The target was a cupin type-2 domain-containing protein from Bacteroidota, possibly a single domain of it.

Target sequence: MSSNSFLRLKEDILEKELVPGFNARLIHTDEVTIGHVQAQKGSVLPEHQHPHQQVTNVISGKLSMTVDGKTKICEAGDAVVIPGNTPHSAEALTDCYLIDVFHPVREDYK

Starting antibody Fv, numbered sequentially along each of its heavy and light chains: VH: QVQLVQSGAEVKKPGSSVKVSCKTSGGTFDDKRINWVRQAPGQGPEWMGRVLPEFDIKNYAQKFQGRITITADKSTSTAYMELSSLTSEDTAIYYCARSNLGLSPYTLYYWGQGTLVTVSS VL: QSVLTQPPSASGTPGQRVTISCSGSSSFIGGISVNWYQHLPGTAPKLLMSSSNKRPSGVPARFSGSKSGTSASLAISGLRSEDEADYYCASLTDAPYMLVFGGGTKLTVL

Co-folded model of the target and the binder:
């Protein structure tokens, strides 16, 4: 459990490869996990599901998101709400920067 | 409604190349991810690679990296797969396949009829 | 080597229920969706099941899919002679991003 309220992502948090081409710096609290994700052009996040509710915020780039069989190309300023246990996948159509929010904490990412 | 029509069977010598075409008939081409899958006798299917031409995205299976080239021509709604340095182990039926709208990129809804490539001396 | 294992054959008589299993490592099949394909000799392969348990339009309701842990199953109830075919499961690997098929199950209808 971190006792420091102030984080410098690049200095204080190691980058973790979630899947090839999706690399995240993860912040865990008691309730949520927040991922700062860099996605490389052409990378695919395989269709999967997990019990955690998720909000993916596209900060930059173009990201093709499929949620429960529905696909949209998302870009800067778009957000995607993914209920728990809902199949979803993503493809980075350009280099992307995303902020993912999970509730409850993604213990599997620790 | 959507059909993928592939070029005909080919017989090739070891060391040569083959280029298989895959033309979309019916529907649109502009939202297409074209995948190539082969199946050798007595084996399961093997994914080779894909192209998404609108965004200049190509991904190749590591096994074929350096021997495979996948391209697409939007004006003719045709994708191509070229495999070089052929050996007898490349004898297989080669399929093109694509995702339906609203499915994930690797869920292959539409499939071509297959192209038999035989590599023999 | 394939990371998805299927029995090489299965059989049943008309009207029976048959299941075909697909198993993989915990890193691939866990939360990641599995698709099923039917391949009748002399025809193009056909998508039979997506997102582990979703039937595409035109697939009879007697086909169903499920997934638990590192194992997925395709079930066929009310077996018919036209169901005699090869059945393949498919999923993505974690590195590099590569679609992988199972070795296939040849279903014989007696």
């Amino acid at each position: 459990m971190s006792s420091n309220s102030f984080l410098r992502l690049k200095e204080d948090i190691l980058e973790k490869e979630l899947v090839p081409g999706f690399n995240a710096r993860l912040i865990h609290t008691d309730e949520v996990t927040i991922g700062h994700v860099q996605a490389q052009k052409g990378s695919v996040l395989p269709e999967h599901q997990h019990p955690h509710q998720q909000v993916t915020n596209v900060i930059s780039g173009k990201l093709s998101m499929t949620v429960d069989g529905k696909t949209k190309i998302c870009e800067a300023g778009d957000a995607v709400v993914i209920p728990g246990n809902t199949p979803h996948s993503a493809e980075a159509l350009t280099d992307c920067y995303l902020i993912d929010v999970f509730h409850p904490v993604r213990e599997d990412y620790k | 409604q959507v059909q993928l029509v592939q070029s005909g069977a080919e017989v090739k010598k070891p060391g040569s190349s083959v280029k298989v075409s895959c033309k979309t008939s019916g529907g649109t081409f502009d939202d297409k991810r074209i995948n190539w899958v082969r199946q050798a006798p007595g084996q399961g299917p093997e994914w080779m690679g894909r192209v998404l031409p609108e965004f200049d995205i190509k991904n190749y299976a590591q096994k074929f990296q350096g021997r495979i080239t996948i391209t697409a021509d939007k004006s003719t709604s045709t994708a191509y797969m070229e495999l070089s340095s052929l050996t007898s182990e490349d004898t297989a039926i080669y399929y093109c396949a694509r995702s339906n709208l609203g499915l994930s990129p690797y869920t292959l809804y539409y499939w071509g009829q297959g192209t038999l490539v035989t590599v023999s001396s | 080597q394939s990371v998805l294992t299927q029995p090489p054959s299965a059989s049943g008589t008309p009207g029976q229920r048959v299941t075909i299993s697909c198993s993989g490592s915990s890193s691939f099949i866990g939360g990641i969706s599995v698709n099923w394909y039917q391949h009748l000799p002399g025809t193009a392969p056909k998508l039979l099941m997506s997102s582990s348990n979703k039937r595409p339009s035109g697939v009879p309701a007697r086909f169903s899919g499920s997934k638990s842990g590192t194992s997925a199953s395709l079930a066929i109830s009310g077996l018919r002679s036209e169901d005699e075919a090869d059945y393949y499961c498919a999923s993505l690997t974690d590195a590099p991003y590569m679609l992988v098929f199972g070795g296939g199950t040849k279903l014989t209808v007696l």

All structures and binding outcomes below were predicted by computation, and none was measured.

## Design 1

Where heavy R33->L + light L92->F was introduced, predicted affinity fell far below that of the parent, the starting antibody. Heavy R33, in CDR-H1, had formed a salt bridge with target E91, and light L92, in CDR-L3, had rested against target P46. The variant could not be placed reliably on the target. Leucine cannot pair with a carboxylate, so the lost charge was a plausible cause, although the two edits were not separated.

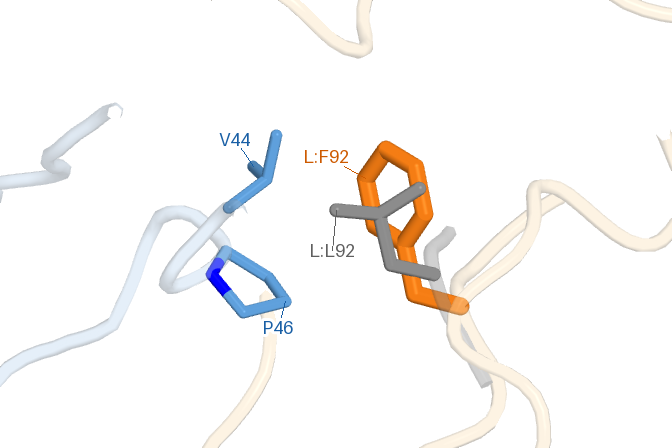
Light L92->F beside target V44 and P46, with the old side chain in gray, the new one in orange and target residues in blue. These views use one predicted model apiece and draw its polar contacts as dashes; a bond that most other predictions lack is treated as absent in the text.

## Design 2

Heavy F55->G was flagged as probably much looser than the parent. The ring of heavy F55, in CDR-H2, had lain against L93 in a target loop, and without it no dependable binding mode emerged. Glycine removes the side chain and loosens the backbone, and either effect could have undermined this hydrophobic contact.

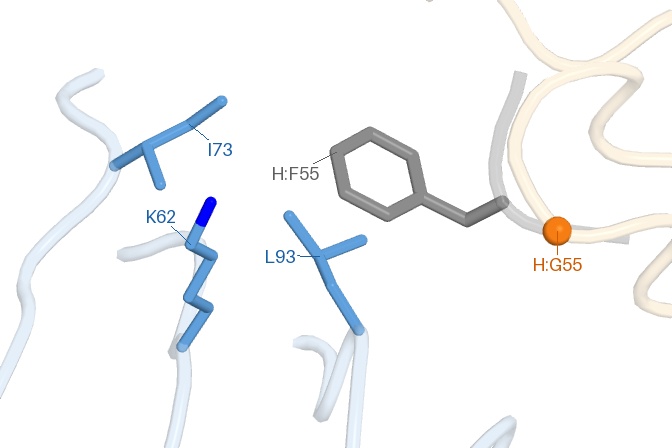
Heavy F55->G near target K62, I73 and L93, with the variant overlaid on the parent's pose.

## Design 3

The modelled grip of the heavy F55->M + heavy G102->H variant loosened sharply. In the parent, heavy F55 had covered target L93, while heavy G102 in CDR-H3 had only grazed target T66, G69 and T71. The variant's position on the target was uncertain. Flexible methionine may have been a poor substitute for a flat ring, or histidine may have crowded CDR-H3.

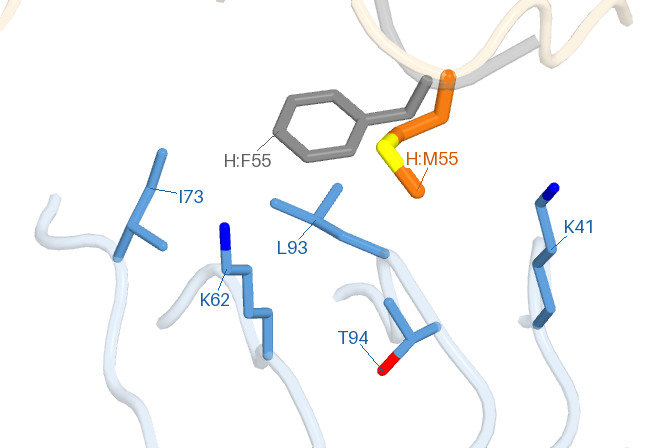
Heavy F55->M among target K41, K62, I73, L93 and T94.

## Design 4

Against the target, the light G31->S + light I32->H form was predicted to perform worse than the parent. Both residues sat in CDR-L1, where light G31 had made a backbone-to-backbone hydrogen bond with target Q49 and light I32 had leaned on target P46. No trustworthy complex was obtained for the variant. Polar histidine probably suited the proline less well than isoleucine did, and serine may have altered the loop's shape.

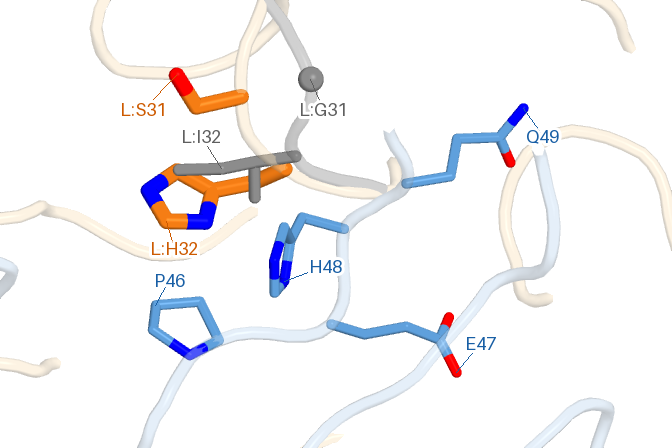
Light G31->S + light I32->H near target P46, E47, H48 and Q49, with the variant overlaid on the parent's pose.

## Design 5

With heavy R33->F + light G31->M, expected affinity dropped steeply. The edits fell on the salt bridge to target E91 and the backbone hydrogen bond to target Q49, and the model no longer settled on a binding mode. As in design 1, a hydrophobic residue had replaced the arginine, consistent with a need for positive charge there. The bulky methionine could also have contributed.

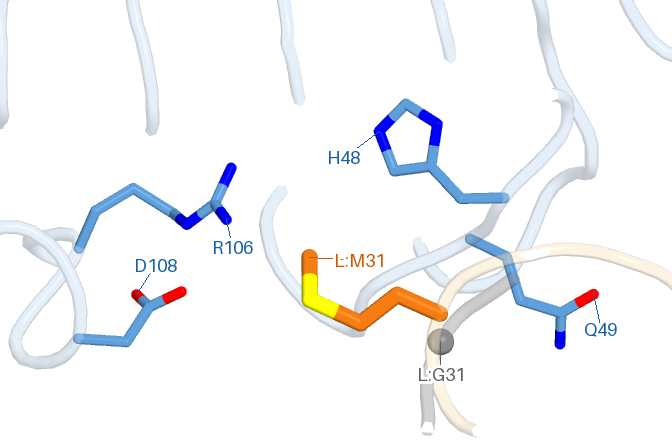
Light G31->M near target H48, Q49, R106 and D108, with the variant overlaid on the parent's pose.

## Design 6

Heavy N59->T + light G31->T came out as probably looser than the parent. Heavy N59, in CDR-H2, had hydrogen-bonded to the backbone of target G42, and light G31 to that of target Q49. Neither bond could be assessed in the poorly defined variant complex. Threonine may have lacked the reach of asparagine on the heavy chain, or its branched side chain may have restricted the light-chain loop.

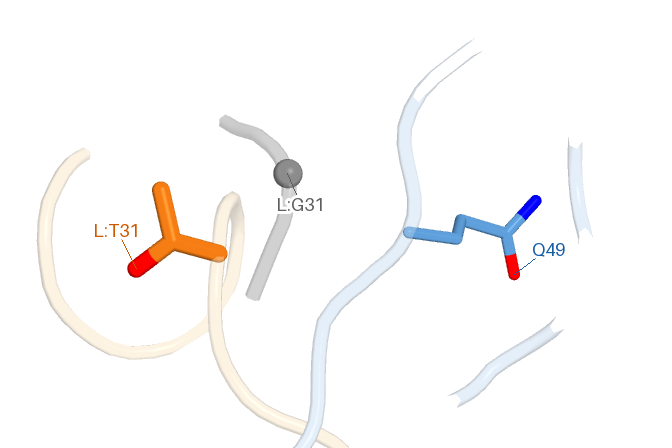
Light G31->T beside target Q49.

## Design 7

The predicted grip of the light I32->G variant weakened greatly. The edit removed the side chain that had met target P46, and the antibody could no longer be positioned with confidence. This single edit suggested that light I32 supplied useful nonpolar bulk, either against the proline or in holding CDR-L1 in shape.

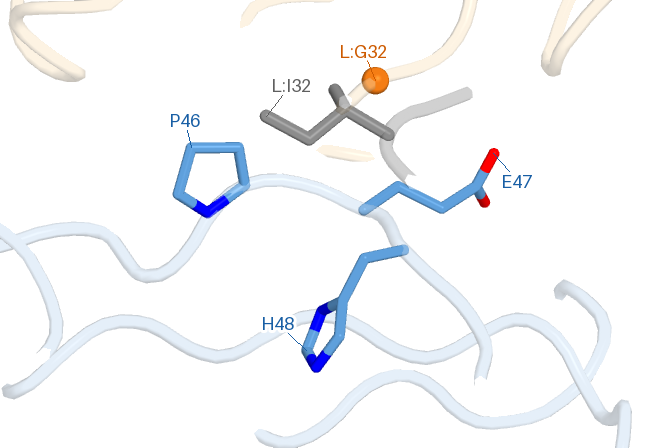
Light I32->G near target P46, E47 and H48.

## Design 8

The heavy F55->L form was computed to perform far worse than the parent. Leucine kept a hydrophobic side chain where phenylalanine had met target L93, yet gave no credible complex. Together with the glycine and methionine variants, this implied that hydrophobicity alone was insufficient and that the site preferred a broad aromatic ring.

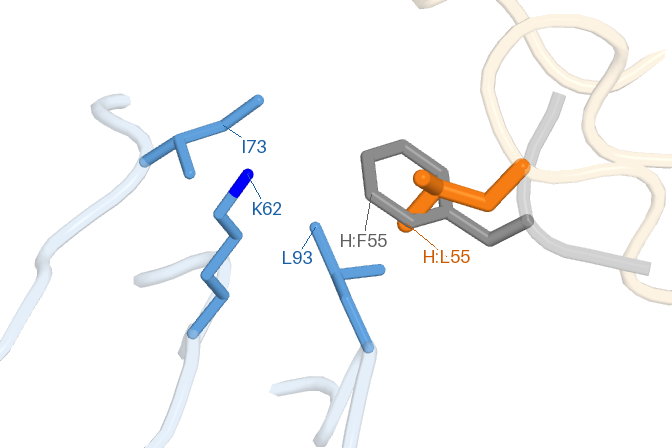
Heavy F55->L near target K62, I73 and L93.

## Design 9

Where heavy I57->V + light G31->L was made, predicted affinity slipped. Heavy I57, in CDR-H2, had nestled against target K41, G42 and L93, while light G31 had bonded to the backbone of target Q49. The variant's placement was unreliable. Valine, one carbon shorter, may have underfilled its site. Every replacement of light G31 had also accompanied a predicted loss, perhaps because the loop needed glycine's backbone freedom, but none had been tested alone.

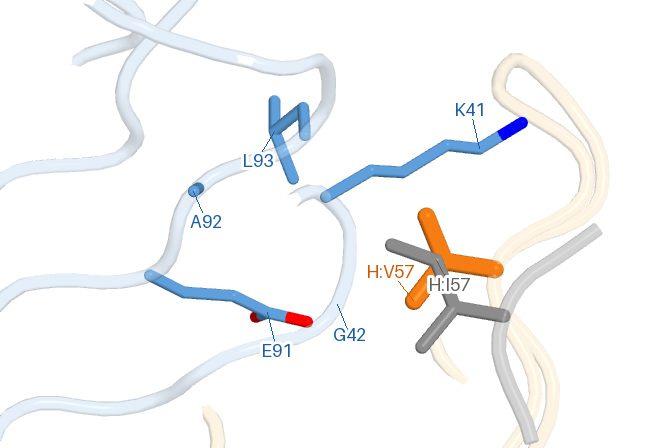
Heavy I57->V among target K41, G42, E91, A92 and L93.

## Design 10

Heavy Y106->R was flagged as likely to bind far more loosely than the parent. The tyrosine, in CDR-H3, had lain against V44 on a target strand, and the arginine variant found no convincing pose. A flexible, charged side chain was presumably a poor cover for the valine, even though arginines at heavy 33 and 50 suited the acidic target E91.

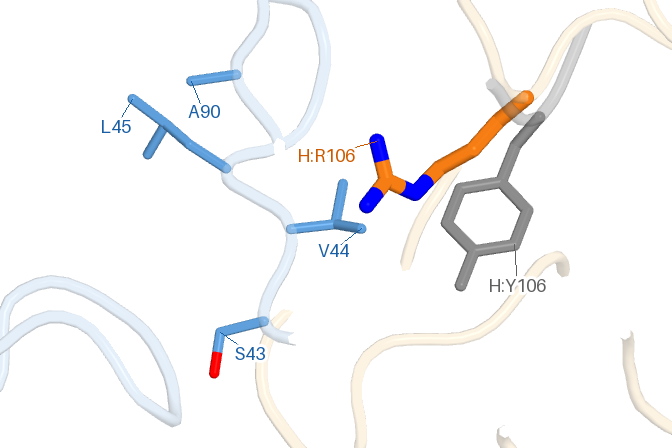
Heavy Y106->R near target S43, V44, L45 and A90, with the variant overlaid on the parent's pose.

## Design 11

The grip of the heavy N59->L + light S33->P variant was predicted to loosen severely. Heavy N59 had bonded to the backbone of target G42. Light S33, in CDR-L1, had sat against target E47 and hydrogen-bonded to it, including backbone to backbone. The variant's binding mode was unresolved. Leucine has no polar side-chain group, and proline has neither a hydroxyl nor a backbone NH, so either edit could have broken a polar anchor.

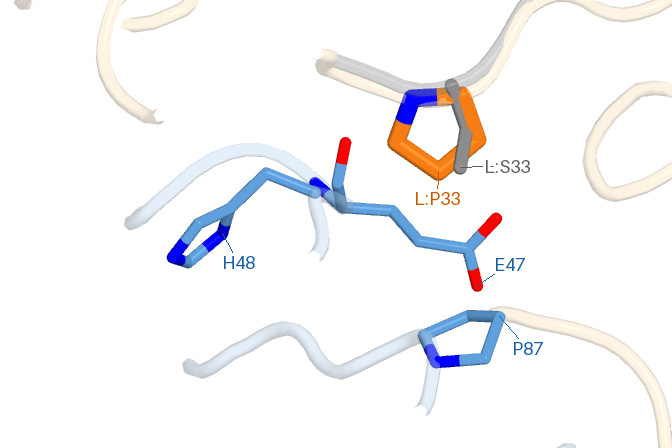
Light S33->P near target E47, H48 and P87, with the variant overlaid on the parent's pose.

## Design 12

Against the target, the light D94->A form was predicted to perform better than the parent, and it became the new parent. This CDR-L3 position only brushed target P20 both before and after the edit, so the contacts did not explain the gain. One possibility was that alanine avoided the cost of holding a carboxylate near the nonpolar target residues P20, V44 and P46.

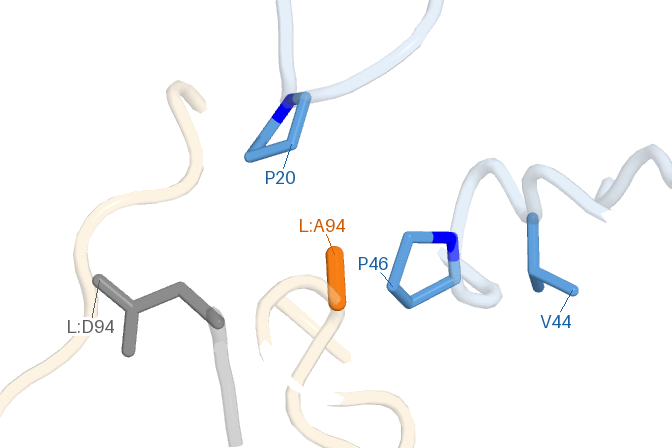
Light D94->A near target P20, V44 and P46, with the earlier binder overlaid on the new pose.

## Design 13

Where light K54->R + light Y97->F was added, computed affinity climbed, and both edits were carried forward. Light K54, in CDR-L2, had formed a salt bridge with target D68 in the starting model but only skimmed target D68 and P87 in the parent. Arginine restored the bridge, plausibly through its longer reach and broader charged group. Light F97, in CDR-L3, kept the tyrosine's contact with target V44 without the hydroxyl.

CDR-H3 also engaged more fully. Heavy G102 gained a backbone-to-backbone hydrogen bond with target G69, heavy P105 settled against target T66, and heavy Y106 hydrogen-bonded to target E91. The benefit could not be assigned to either edit alone.

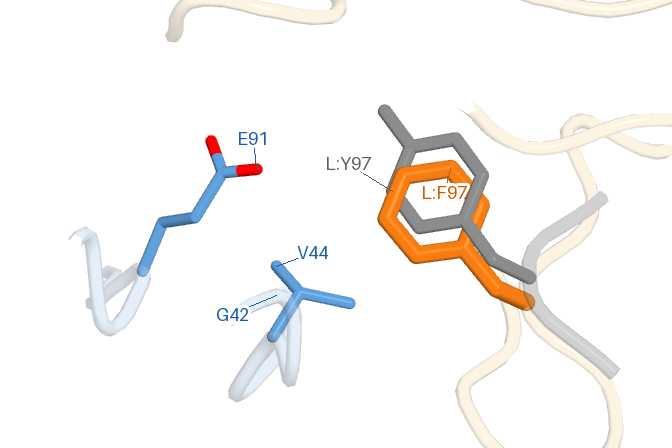
Light Y97->F near target G42, V44 and E91.

## Design 14

Heavy S104->G was judged probably looser than the parent and was not kept. The serine, in CDR-H3, had made only glancing contact with target E47, T66 and S89, and glycine made similarly faint contact with target T66 and G69. Light R54 even gained a hydrogen bond to the backbone of target D68. The contacts therefore gave no clear reason for the loss, although glycine may have left CDR-H3 too flexible.

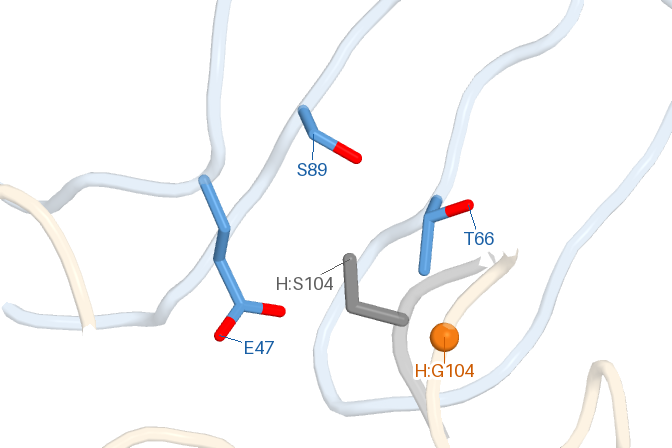
Heavy S104->G near target E47, T66 and S89.

## Design 15

The modelled grip of the heavy F55->Y + light L92->F variant tightened relative to the parent, design 13, and both edits were kept. In that parent, heavy F55 had touched target I73 and L93 and hydrogen-bonded through its backbone to target K41. Tyrosine lost the contact with target I73 but retained the others, consistent with a preference for an aromatic ring.

Light L92 had touched target V44 and P46, whereas phenylalanine met only the proline. Heavy Y106 gained contact with target V44, and light F97 with target P46, suggesting that the rings had rearranged around this patch. Neither edit was isolated. The presence of light L92->F here pointed to heavy R33->L as the likelier problem in design 1, though the parents differed.

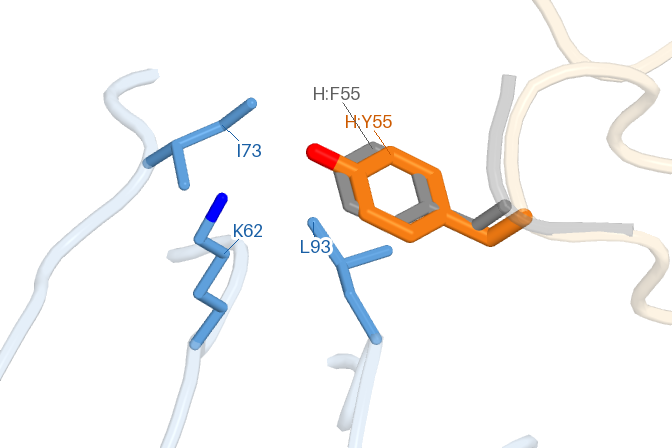
Heavy F55->Y near target K62, I73 and L93.

## Overall result and preferences of the target

Design 15 was the best overall, with a confidently modelled interface and predicted binding far better than that of the starting antibody. It carried heavy F55->Y + light K54->R + light L92->F + light D94->A + light Y97->F.

Final sequence: VH: QVQLVQSGAEVKKPGSSVKVSCKTSGGTFDDKRINWVRQAPGQGPEWMGRVLPEYDIKNYAQKFQGRITITADKSTSTAYMELSSLTSEDTAIYYCARSNLGLSPYTLYYWGQGTLVTVSS VL: QSVLTQPPSASGTPGQRVTISCSGSSSFIGGISVNWYQHLPGTAPKLLMSSSNRRPSGVPARFSGSKSGTSASLAISGLRSEDEADYYCASFTAAPFMLVFGGGTKLTVL

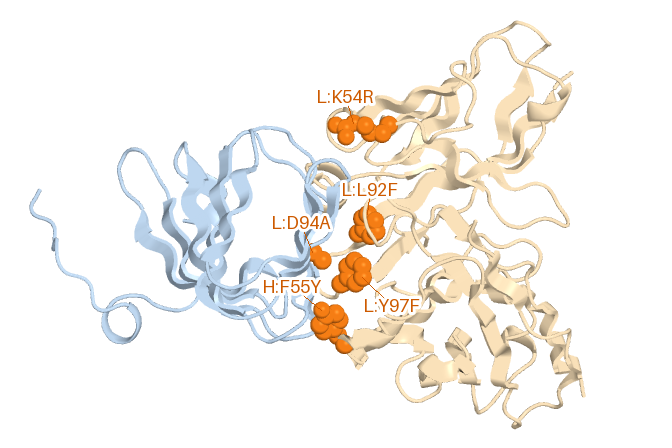
The final complex, with the target in pale blue, the binder in pale orange and side chains that differ from the start as orange spheres.

The predictions favored nonpolar cover at two sites. Around target L93, this meant an aromatic ring at heavy 55, with heavy I57 alongside. Around target V19, P20, V44 and P46, it meant rings at heavy 106, light 92 and light 97, and small, uncharged alanines at light 94 and 95. Light I32 was also worth keeping, although it was not among the main contacts in the final model.

The favored polar contacts placed positive charge opposite the target's acids, with heavy R33 and R50 at target E91 and light R54 at target D68. Light S33 and S51 hydrogen-bonded to target E47, while light G31 and heavy L103 paired with the backbones of target Q49 and G69. Heavy R50, heavy L103 and light S51 were never varied, so their roles rested on the models alone.

The clearest things to avoid, as predicted from single edits, were glycine or leucine at heavy 55, glycine at light 32 or heavy 104, arginine at heavy 106, and aspartate at light 94. Replacing heavy R33, I57 or N59, or light G31 or S33, was also disfavored, but only in paired edits.